Mutating a minibinder against methylglutaconyl-CoA hydratase

The target was methylglutaconyl-CoA hydratase.

Target sequence: MDIDDRGVAYVTFNRPIVHNAMSADFIQEMQHICATVELDAAVRVVVLTGAGKTFCAGGDLKWMENNISKTRAQRVEETIKLAKMLAALNNLSKPIIGRIQGPAYGGGVGMVSVCDINIGVETAKFALTEVKLGLTPATISPYVVKRIGAANARRNFLNARVFGATEAKTIGLLTDVVTVGELDQAIETEVKMILKCAPGAIASTKKLIDYVDTHTAEENAIYTADNLADAWETEEGKEGIEAFLNKRKASWA

Starting binder sequence: SKYDWYDLRMADFFKDLIEIGDVSPADRREMEETLEDMDEFNRENGGSERLARAIDETREALRRLR

Here is the predicted structure of the unmutated complex.
């Protein structure tokens, strides 16, 4: 993980020889990165990408082989570690930009689904390959289904079909699709927009999105009123309003 | 070697794409480059005959698409 002087954390999957497959070490390192980034006030945004030609190939062969010899309880315990990693990424208080430089399949689609903004190359391909192994995309399914909807999940989970970047954008897995030569500039554009925003307000807004999506209109009326009242009382809220009224840049910009 | 499984999976993934026929010129270039990287790595790391055959079969399938 490399953090620049603006607070952009560049996180790169660096197992290109195995197509950035998710090992037990991969899962543990990602949880550690999330914990580190969460506590580091200097980090404003995360850019997540893979080294080499593949974004992430999903579950590592060694990880799967080790599970064969485990009890049911031990396998559930190992799978919970993956679920915790996905939750840590999904709930990170900083925005995550997925730089999808190549294909993702299996658990790799899960890694894409927990990023807030996904910019992919036009040649990127995706597949939910678990059913070809007699397995299910169990731990990633809450995130992927929420991202692409149940109808698109039924179309793509049950036959392990390969789909391209244009379809991925249409169904919501990717936010935007660009050429390989355009990718770094597209990422930089998203970074610059985020850096103009208050970090605390961004964190609160990520929580707000999740809350309103899962609650009733009555619950949301109370929650949103409280959320905004709290925002007005923050130092960021005071600074943002004052800067606006005085026609100056806010301190975080 | 332990790396063979990952690259054999990638070759199968490419064969599935080729069979569907949804392969753009950009897709072809990306697949050819990836296959070459896999082939070079295989030669440098002990050389699996099975993986070499899978790579060559995938290259042949690409050539037939024209």
């Amino acid at each position: 993980m490399d953090i620049d002087d603006r607070g952009v954390a560049y996180v790169t999957f660096n197992r290109p020889i195995v197509h950035n497959a998710m090992s037990a070490d991969f899962i543990q390192e990602m949880q550690h990165i999330c914990a580190t980034v969460e506590l580091d006030a200097a980090v404003r945004v995360v850019v997540l990408t893979g080294a080499g030609k593949t974004f992430c190939a999903g579950g590592d062969l060694k990880w799967m082989e080790n599970n064969i010899s485990k009890t049911r309880a031990q396998r559930v315990e190992e799978t919970i570690k993956l679920a915790k990693m996905l939750a840590a990424l999904n709930n990170l208080s900083k925005p995550i930009i997925g730089r999808i430089q190549g294909p993702a399949y299996g658990g790799g689609v899960g890694m894409v689904s927990v990023c807030d903004i996904n910019i992919g190359v036009e040649t990127a391909k995706f597949a939910l390959t678990e059913v070809k192994l007699g397995l299910t995309p169990a731990t990633i399914s809450p995130y992927v289904v929420k991202r692409i909807g149940a109808a698109n999940a039924r179309r793509n989970f049950l036959n392990a079909r390969v789909f391209g970047a244009t379809e991925a954008k249409t169904i919501g897995l990717l936010t935007d699709v660009v050429t390989v030569g355009e990718l770094d500039q597209a990422i930089e554009t998203e970074v610059k927009m985020i850096l103009k925003c208050a970090p605390g307000a961004i964190a609160s807004t990520k929580k707000l999105i999740d809350y309103v999506d899962t609650h009733t209109a009555e619950e949301n009326a109370i929650y949103t009123a409280d959320n905004l009242a709290d925002a007005w009382e923050t130092e960021e809220g005071k600074e943002g309003i004052e800067a606006f009224l005085n026609k100056r840049k806010a301190s975080w910009a | 070697s332990k790396y063979d499984w990952y690259d054999l999976r990638m070759a199968d993934f490419f064969k599935d794409l080729i069979e569907i026929g949804d392969v753009s010129p950009a897709d072809r270039r990306e697949m050819e480059e990836t296959l070459e990287d896999m082939d070079e790595f295989n030669r440098e790391n002990g050389g699996s005959e099975r993986l070499a055959r899978a790579i060559d079969e995938t290259r042949e399938a690409l050539r037939r698409l024209r």

All structures and mutation effects described here were computed by prediction, not measured.

Step 1. Y6→E, D16→A and L17→M altered the binder's first helix. Y6 had rested against target V18 and L61 and hydrogen-bonded to D60 and the L61 backbone. D16 had formed a salt bridge with target K132, and L17 had touched target K125 and V162. Put simply, the mutations made the binder stick less tightly in the prediction. No reliable placement emerged, though a glutamate near target D60 and a lost salt bridge were both plausible costs.

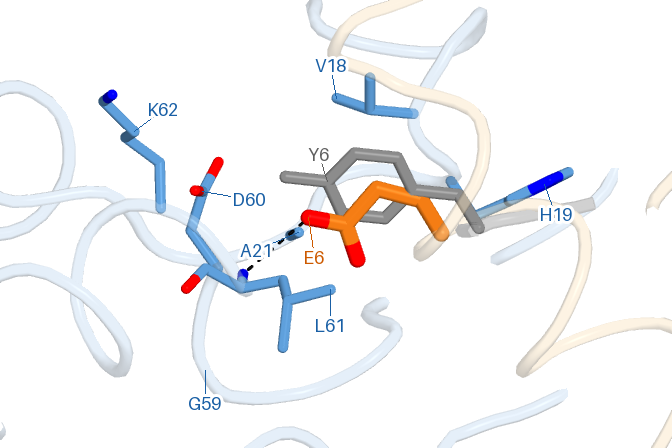
Y6→E near target V18, D60 and L61, with the old side chain gray, the new one orange and target residues blue. These views use one predicted model apiece and draw its polar contacts as dashes; only those that persist from model to model count as bonds in the text.

Step 2. F13→Y came with A26→V and E33→R in the second helix. F13 had contacted target K125 and V162, A26 had grazed target E122 and T123, and E33 had paired with target K53. The variant probably bound worse, according to the model. Its pose was uncertain, but an arginine facing a lysine could have turned attraction into repulsion.

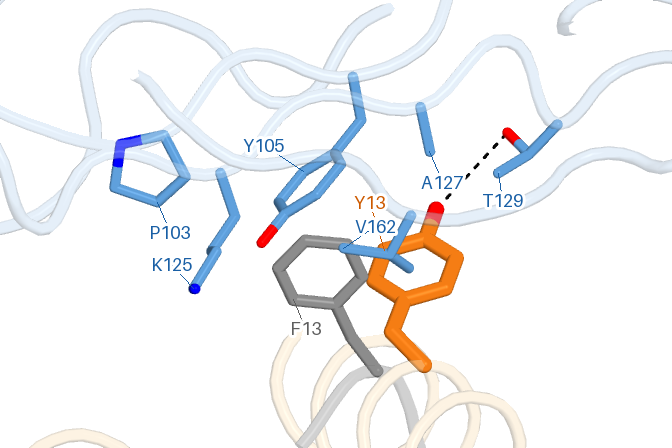
F13→Y beside target Y105, K125 and V162.

Step 3. Y6→H and M10→V shortened the tyrosine by target V18, D60 and L61 and the methionine against target H19 and Y105. Together they weakened predicted binding. The model could not settle on a complex, perhaps because the smaller side chains left gaps.

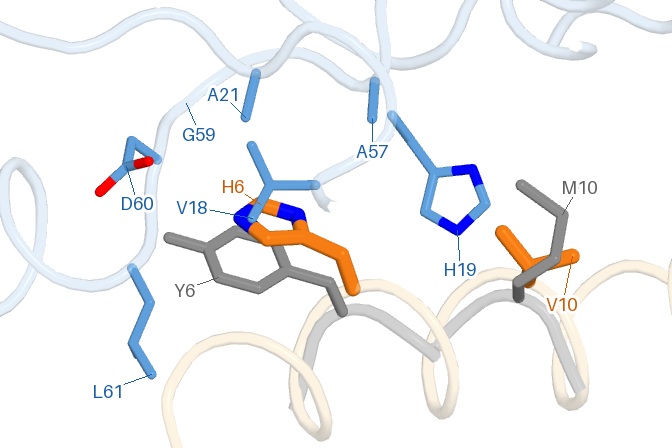
Y6→H and M10→V near target V18, H19, D60 and L61.

Step 4. Consider Y6→R, E30→L and E33→D, which replaced that same tyrosine and both glutamates paired with target K53. The combination tended to worsen modelled binding and gave no dependable pose. Leucine cannot form a salt bridge and aspartate has less reach, but their effects could not be separated from losing the ring.

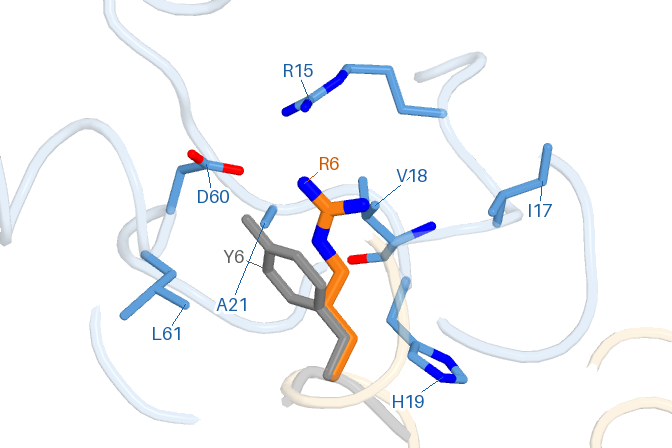
Y6→R overlaid on the earlier design's pose, near target V18, D60 and L61.

Step 5. Y6→N alone changed the residue meeting target V18, D60 and L61. Predicted binding fell relative to the parent sequence, still the starting design. The binder's placement became uncertain, suggesting that a small hydrogen-bonding group could not replace the tyrosine's broad surface and reach.

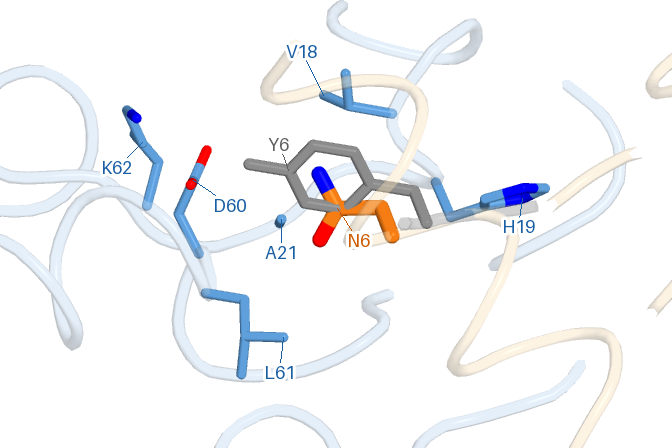
Y6→N among target V18, A21, D60 and L61.

Step 6. A11→I and D16→E changed a first-helix alanine with no consistent target contact and the aspartate paired with target K132. In short, the pair made the binder stick far more tightly in the model, and this became the parent sequence. E16 kept the salt bridge and also reached target V162, while I11 still had no steady partner. Binder R9 gained contact with target A57 and a hydrogen bond to the G59 backbone, and binder F13 traded target K125 for T129. The helix may have seated better, but neither mutation could be credited alone.

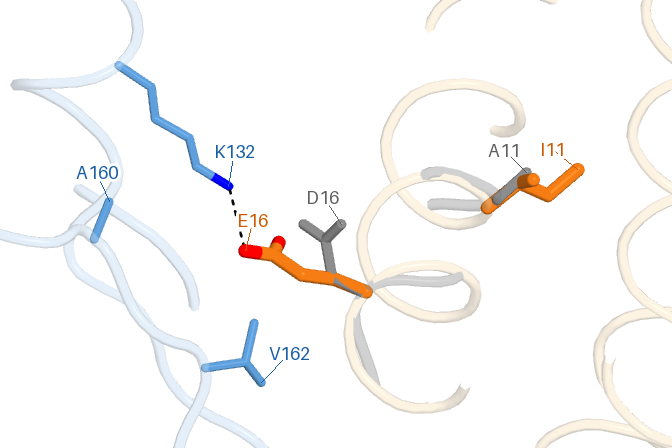
D16→E and A11→I, with target K132, A160 and V162.

Step 7. Y6→M, D27→E and E33→L came next. Y6 now touched target V18, A21, D60 and L61, while D27 and E33 formed salt bridges with target K125 and K53, respectively. The variant was predicted to bind far worse. No trustworthy pose remained; losing both the ring and a charge pair offered a possible explanation.

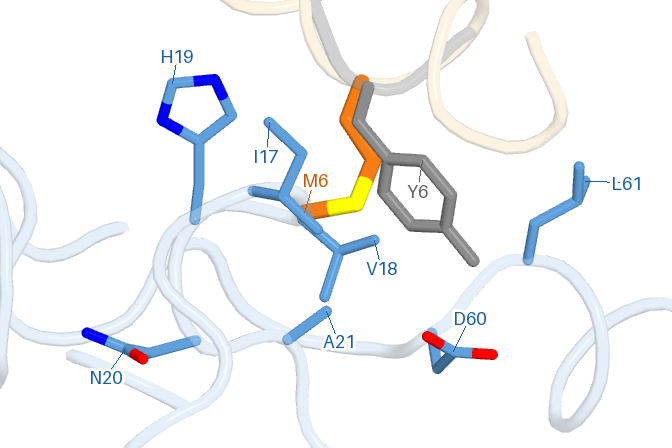
Y6→M superimposed on the earlier design's pose, near target V18, A21, D60 and L61.

Step 8. Y6→H, now by itself, replaced the ring that touched target V18, A21, D60 and L61 and hydrogen-bonded to D60. It weakened computed binding. H6 retained contact with V18 and D60 but lost A21, L61 and the hydrogen bond, and binder T34 left target K53. Histidine was probably too short to span the site.

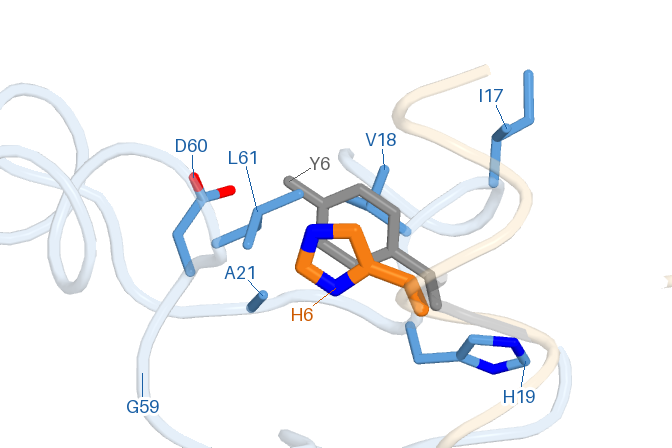
Y6→H beside target V18, A21, D60 and L61.

Step 9. Take D7→T and E16→K. D7 had hydrogen-bonded to target H19, and E16 had paired with target K132 while touching V162. These mutations sharply worsened expected binding, leaving no credible placement. Putting a positive charge opposite K132 was a likely cause, although T7 may have contributed.

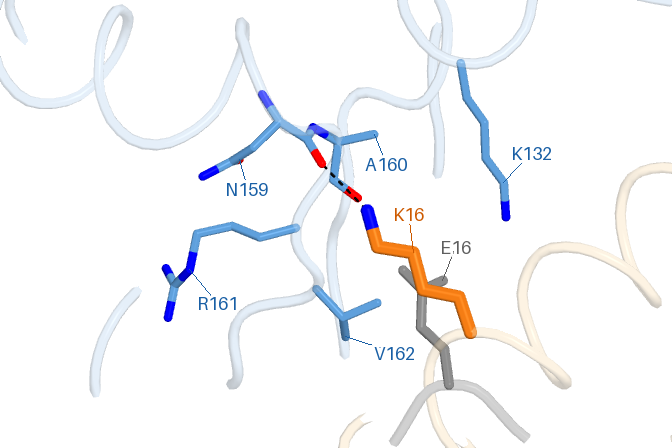
E16→K near target K132, R161 and V162.

Step 10. Y6→W and L17→V enlarged the ring beside target D60 and shortened the leucine against target K125 and V162. Modelled binding dropped far below that of the parent sequence. V17 kept its partners, and W6 kept the tyrosine's packing and added target A57, but lost the hydrogen bond to D60. Binder R9 gave up target A57 and G59 for a hydrogen bond to T129, and binder T34 lost target K53. The bulkier ring may have displaced R9, though V17 was not tested separately.

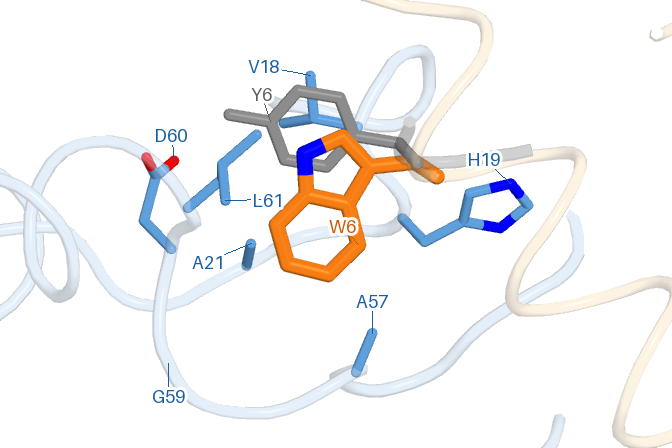
Y6→W among target V18, A57, G59, D60 and L61.

Step 11. M10→V alone shortened the side chain lying against target H19 and Y105. Simply put, the binder was predicted to hold less tightly. V10 still touched H19 but no longer Y105, and binder T34 again lost target K53. Methionine's flexible length apparently bridged a gap that the branched valine could not.

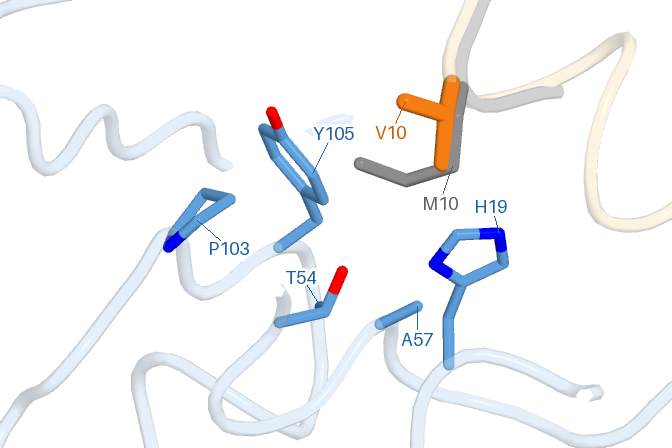
M10→V with target H19, P103 and Y105.

Step 12. W5→K replaced a first-helix tryptophan that now leaned only on target L61. The variant probably bound better, by the model's estimate, and became the parent sequence. K5 still touched L61, presumably through its hydrocarbon stem. Binder R9 shifted its packing from target A57 to L61, and binder Y6 lost target A21. These contacts did not clearly explain the gain.

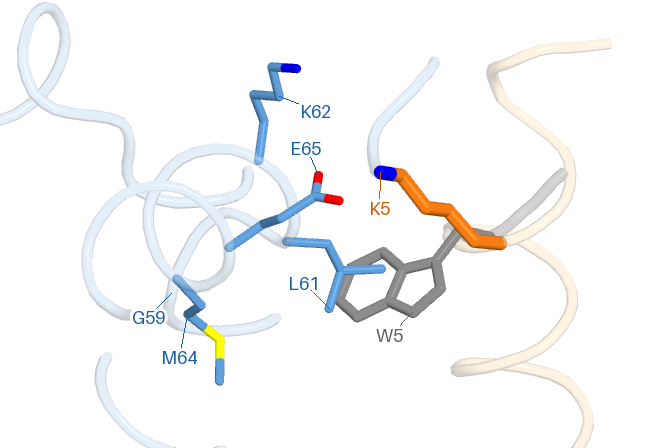
W5→K near target L61, K62 and M64.

Step 13. K5→F, D7→N and F13→P changed the binder residues meeting target L61, target H19, and target Y105 and T129, respectively. The set strengthened predicted binding and was carried forward. F5 kept L61, N7 kept the hydrogen bond to H19, and P13 lay against Y105 and V162. Binder Y6 regained target A21 and its hydrogen bond to the L61 backbone, while binder R9 returned from target L61 to A57. Proline usually strains a helix, but its compact ring may have fitted here; no single mutation was isolated.

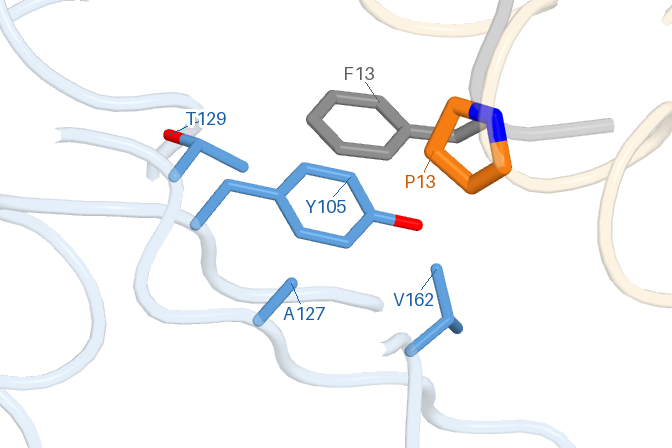
F13→P beside target Y105, T129 and V162.

Step 14. Consider Y6→V, E30→Q and D37→Q. Y6 had held target V18, A21, D60 and L61, E30 had paired with target K53 and touched T123, and D37 had only brushed K53. The combination greatly worsened computed binding. V6 touched just V18 and H19, without the hydrogen bonds, and Q30 kept T123 but lost the salt bridge. Binder R9, M10 and A26 lost packing with target A57, P103 and E122, respectively. New contacts from binder Q37 to target K53 and binder F5 to target M64 apparently could not compensate.

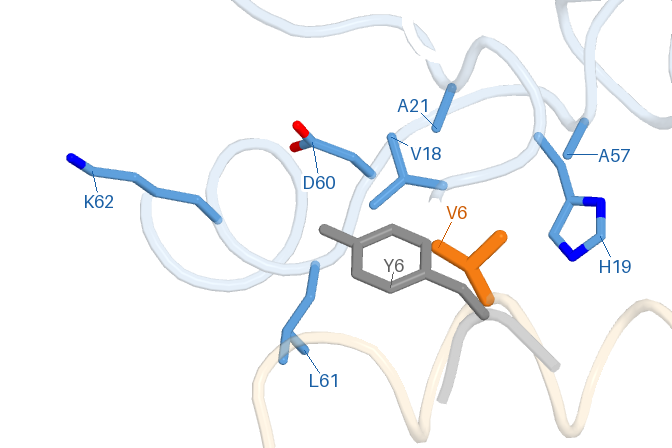
Y6→V near target V18, H19, D60 and L61.

Step 15. F5→W, N7→D and E16→D restored starting residues. F5 had touched target L61, N7 had hydrogen-bonded to target H19, and E16 had paired with target K132 and engaged V162 through packing and a backbone hydrogen bond. Predicted binding stayed about level with the parent sequence, which was retained. The L61, H19 and K132 interactions survived, while D16 lost V162. Unless the effects cancelled, this suggested that glutamate's extra reach was dispensable in this background.

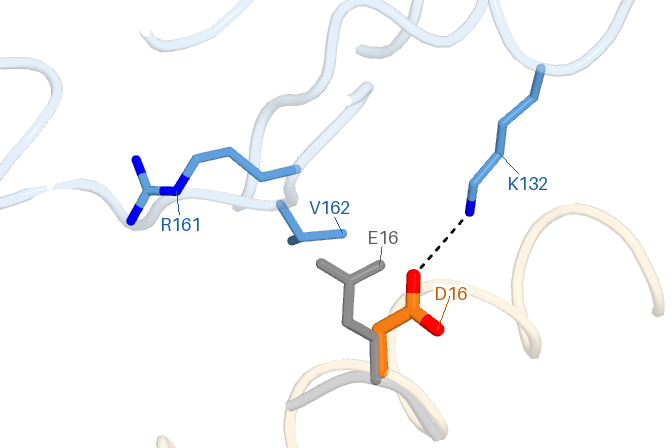
E16→D with target K132, R161 and V162.

The best design came from step 13 and carried W5→F, D7→N, A11→I, F13→P and D16→E. It had a confidently modelled interface and was predicted to bind far better than the start.

Final binder sequence: SKYDFYNLRMIDPFKELIEIGDVSPADRREMEETLEDMDEFNRENGGSERLARAIDETREALRRLR

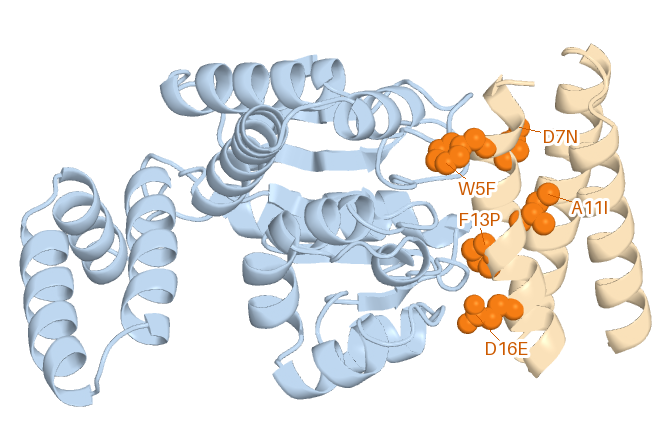
The final complex, with the target pale blue, the binder pale orange and side chains that differ from the start as orange spheres.

Overall, the predictions favored tyrosine at binder position 6, covering target V18, A21 and L61 while hydrogen-bonding to D60. Every variant replacing it fared worse, including the single changes to asparagine and histidine. They also favored a long hydrophobic side chain at position 10, spanning target H19 and Y105, and an acid at 16, facing target K132. The better models kept binder R9 bonded to the target G59 backbone, L17 against target K125 and V162, D27 paired with target K125, and E30 and E33 paired with target K53, although these were never changed singly.

There was more latitude at binder position 5, where lysine, phenylalanine and tryptophan all met target L61, and at 7, where aspartate or asparagine bonded to target H19. I11 and P13 belonged to the best design without separate evidence for either. The predictions argued against replacing Y6 or shortening M10 and, less directly, against neutralizing or reversing the acids that faced the target's lysines.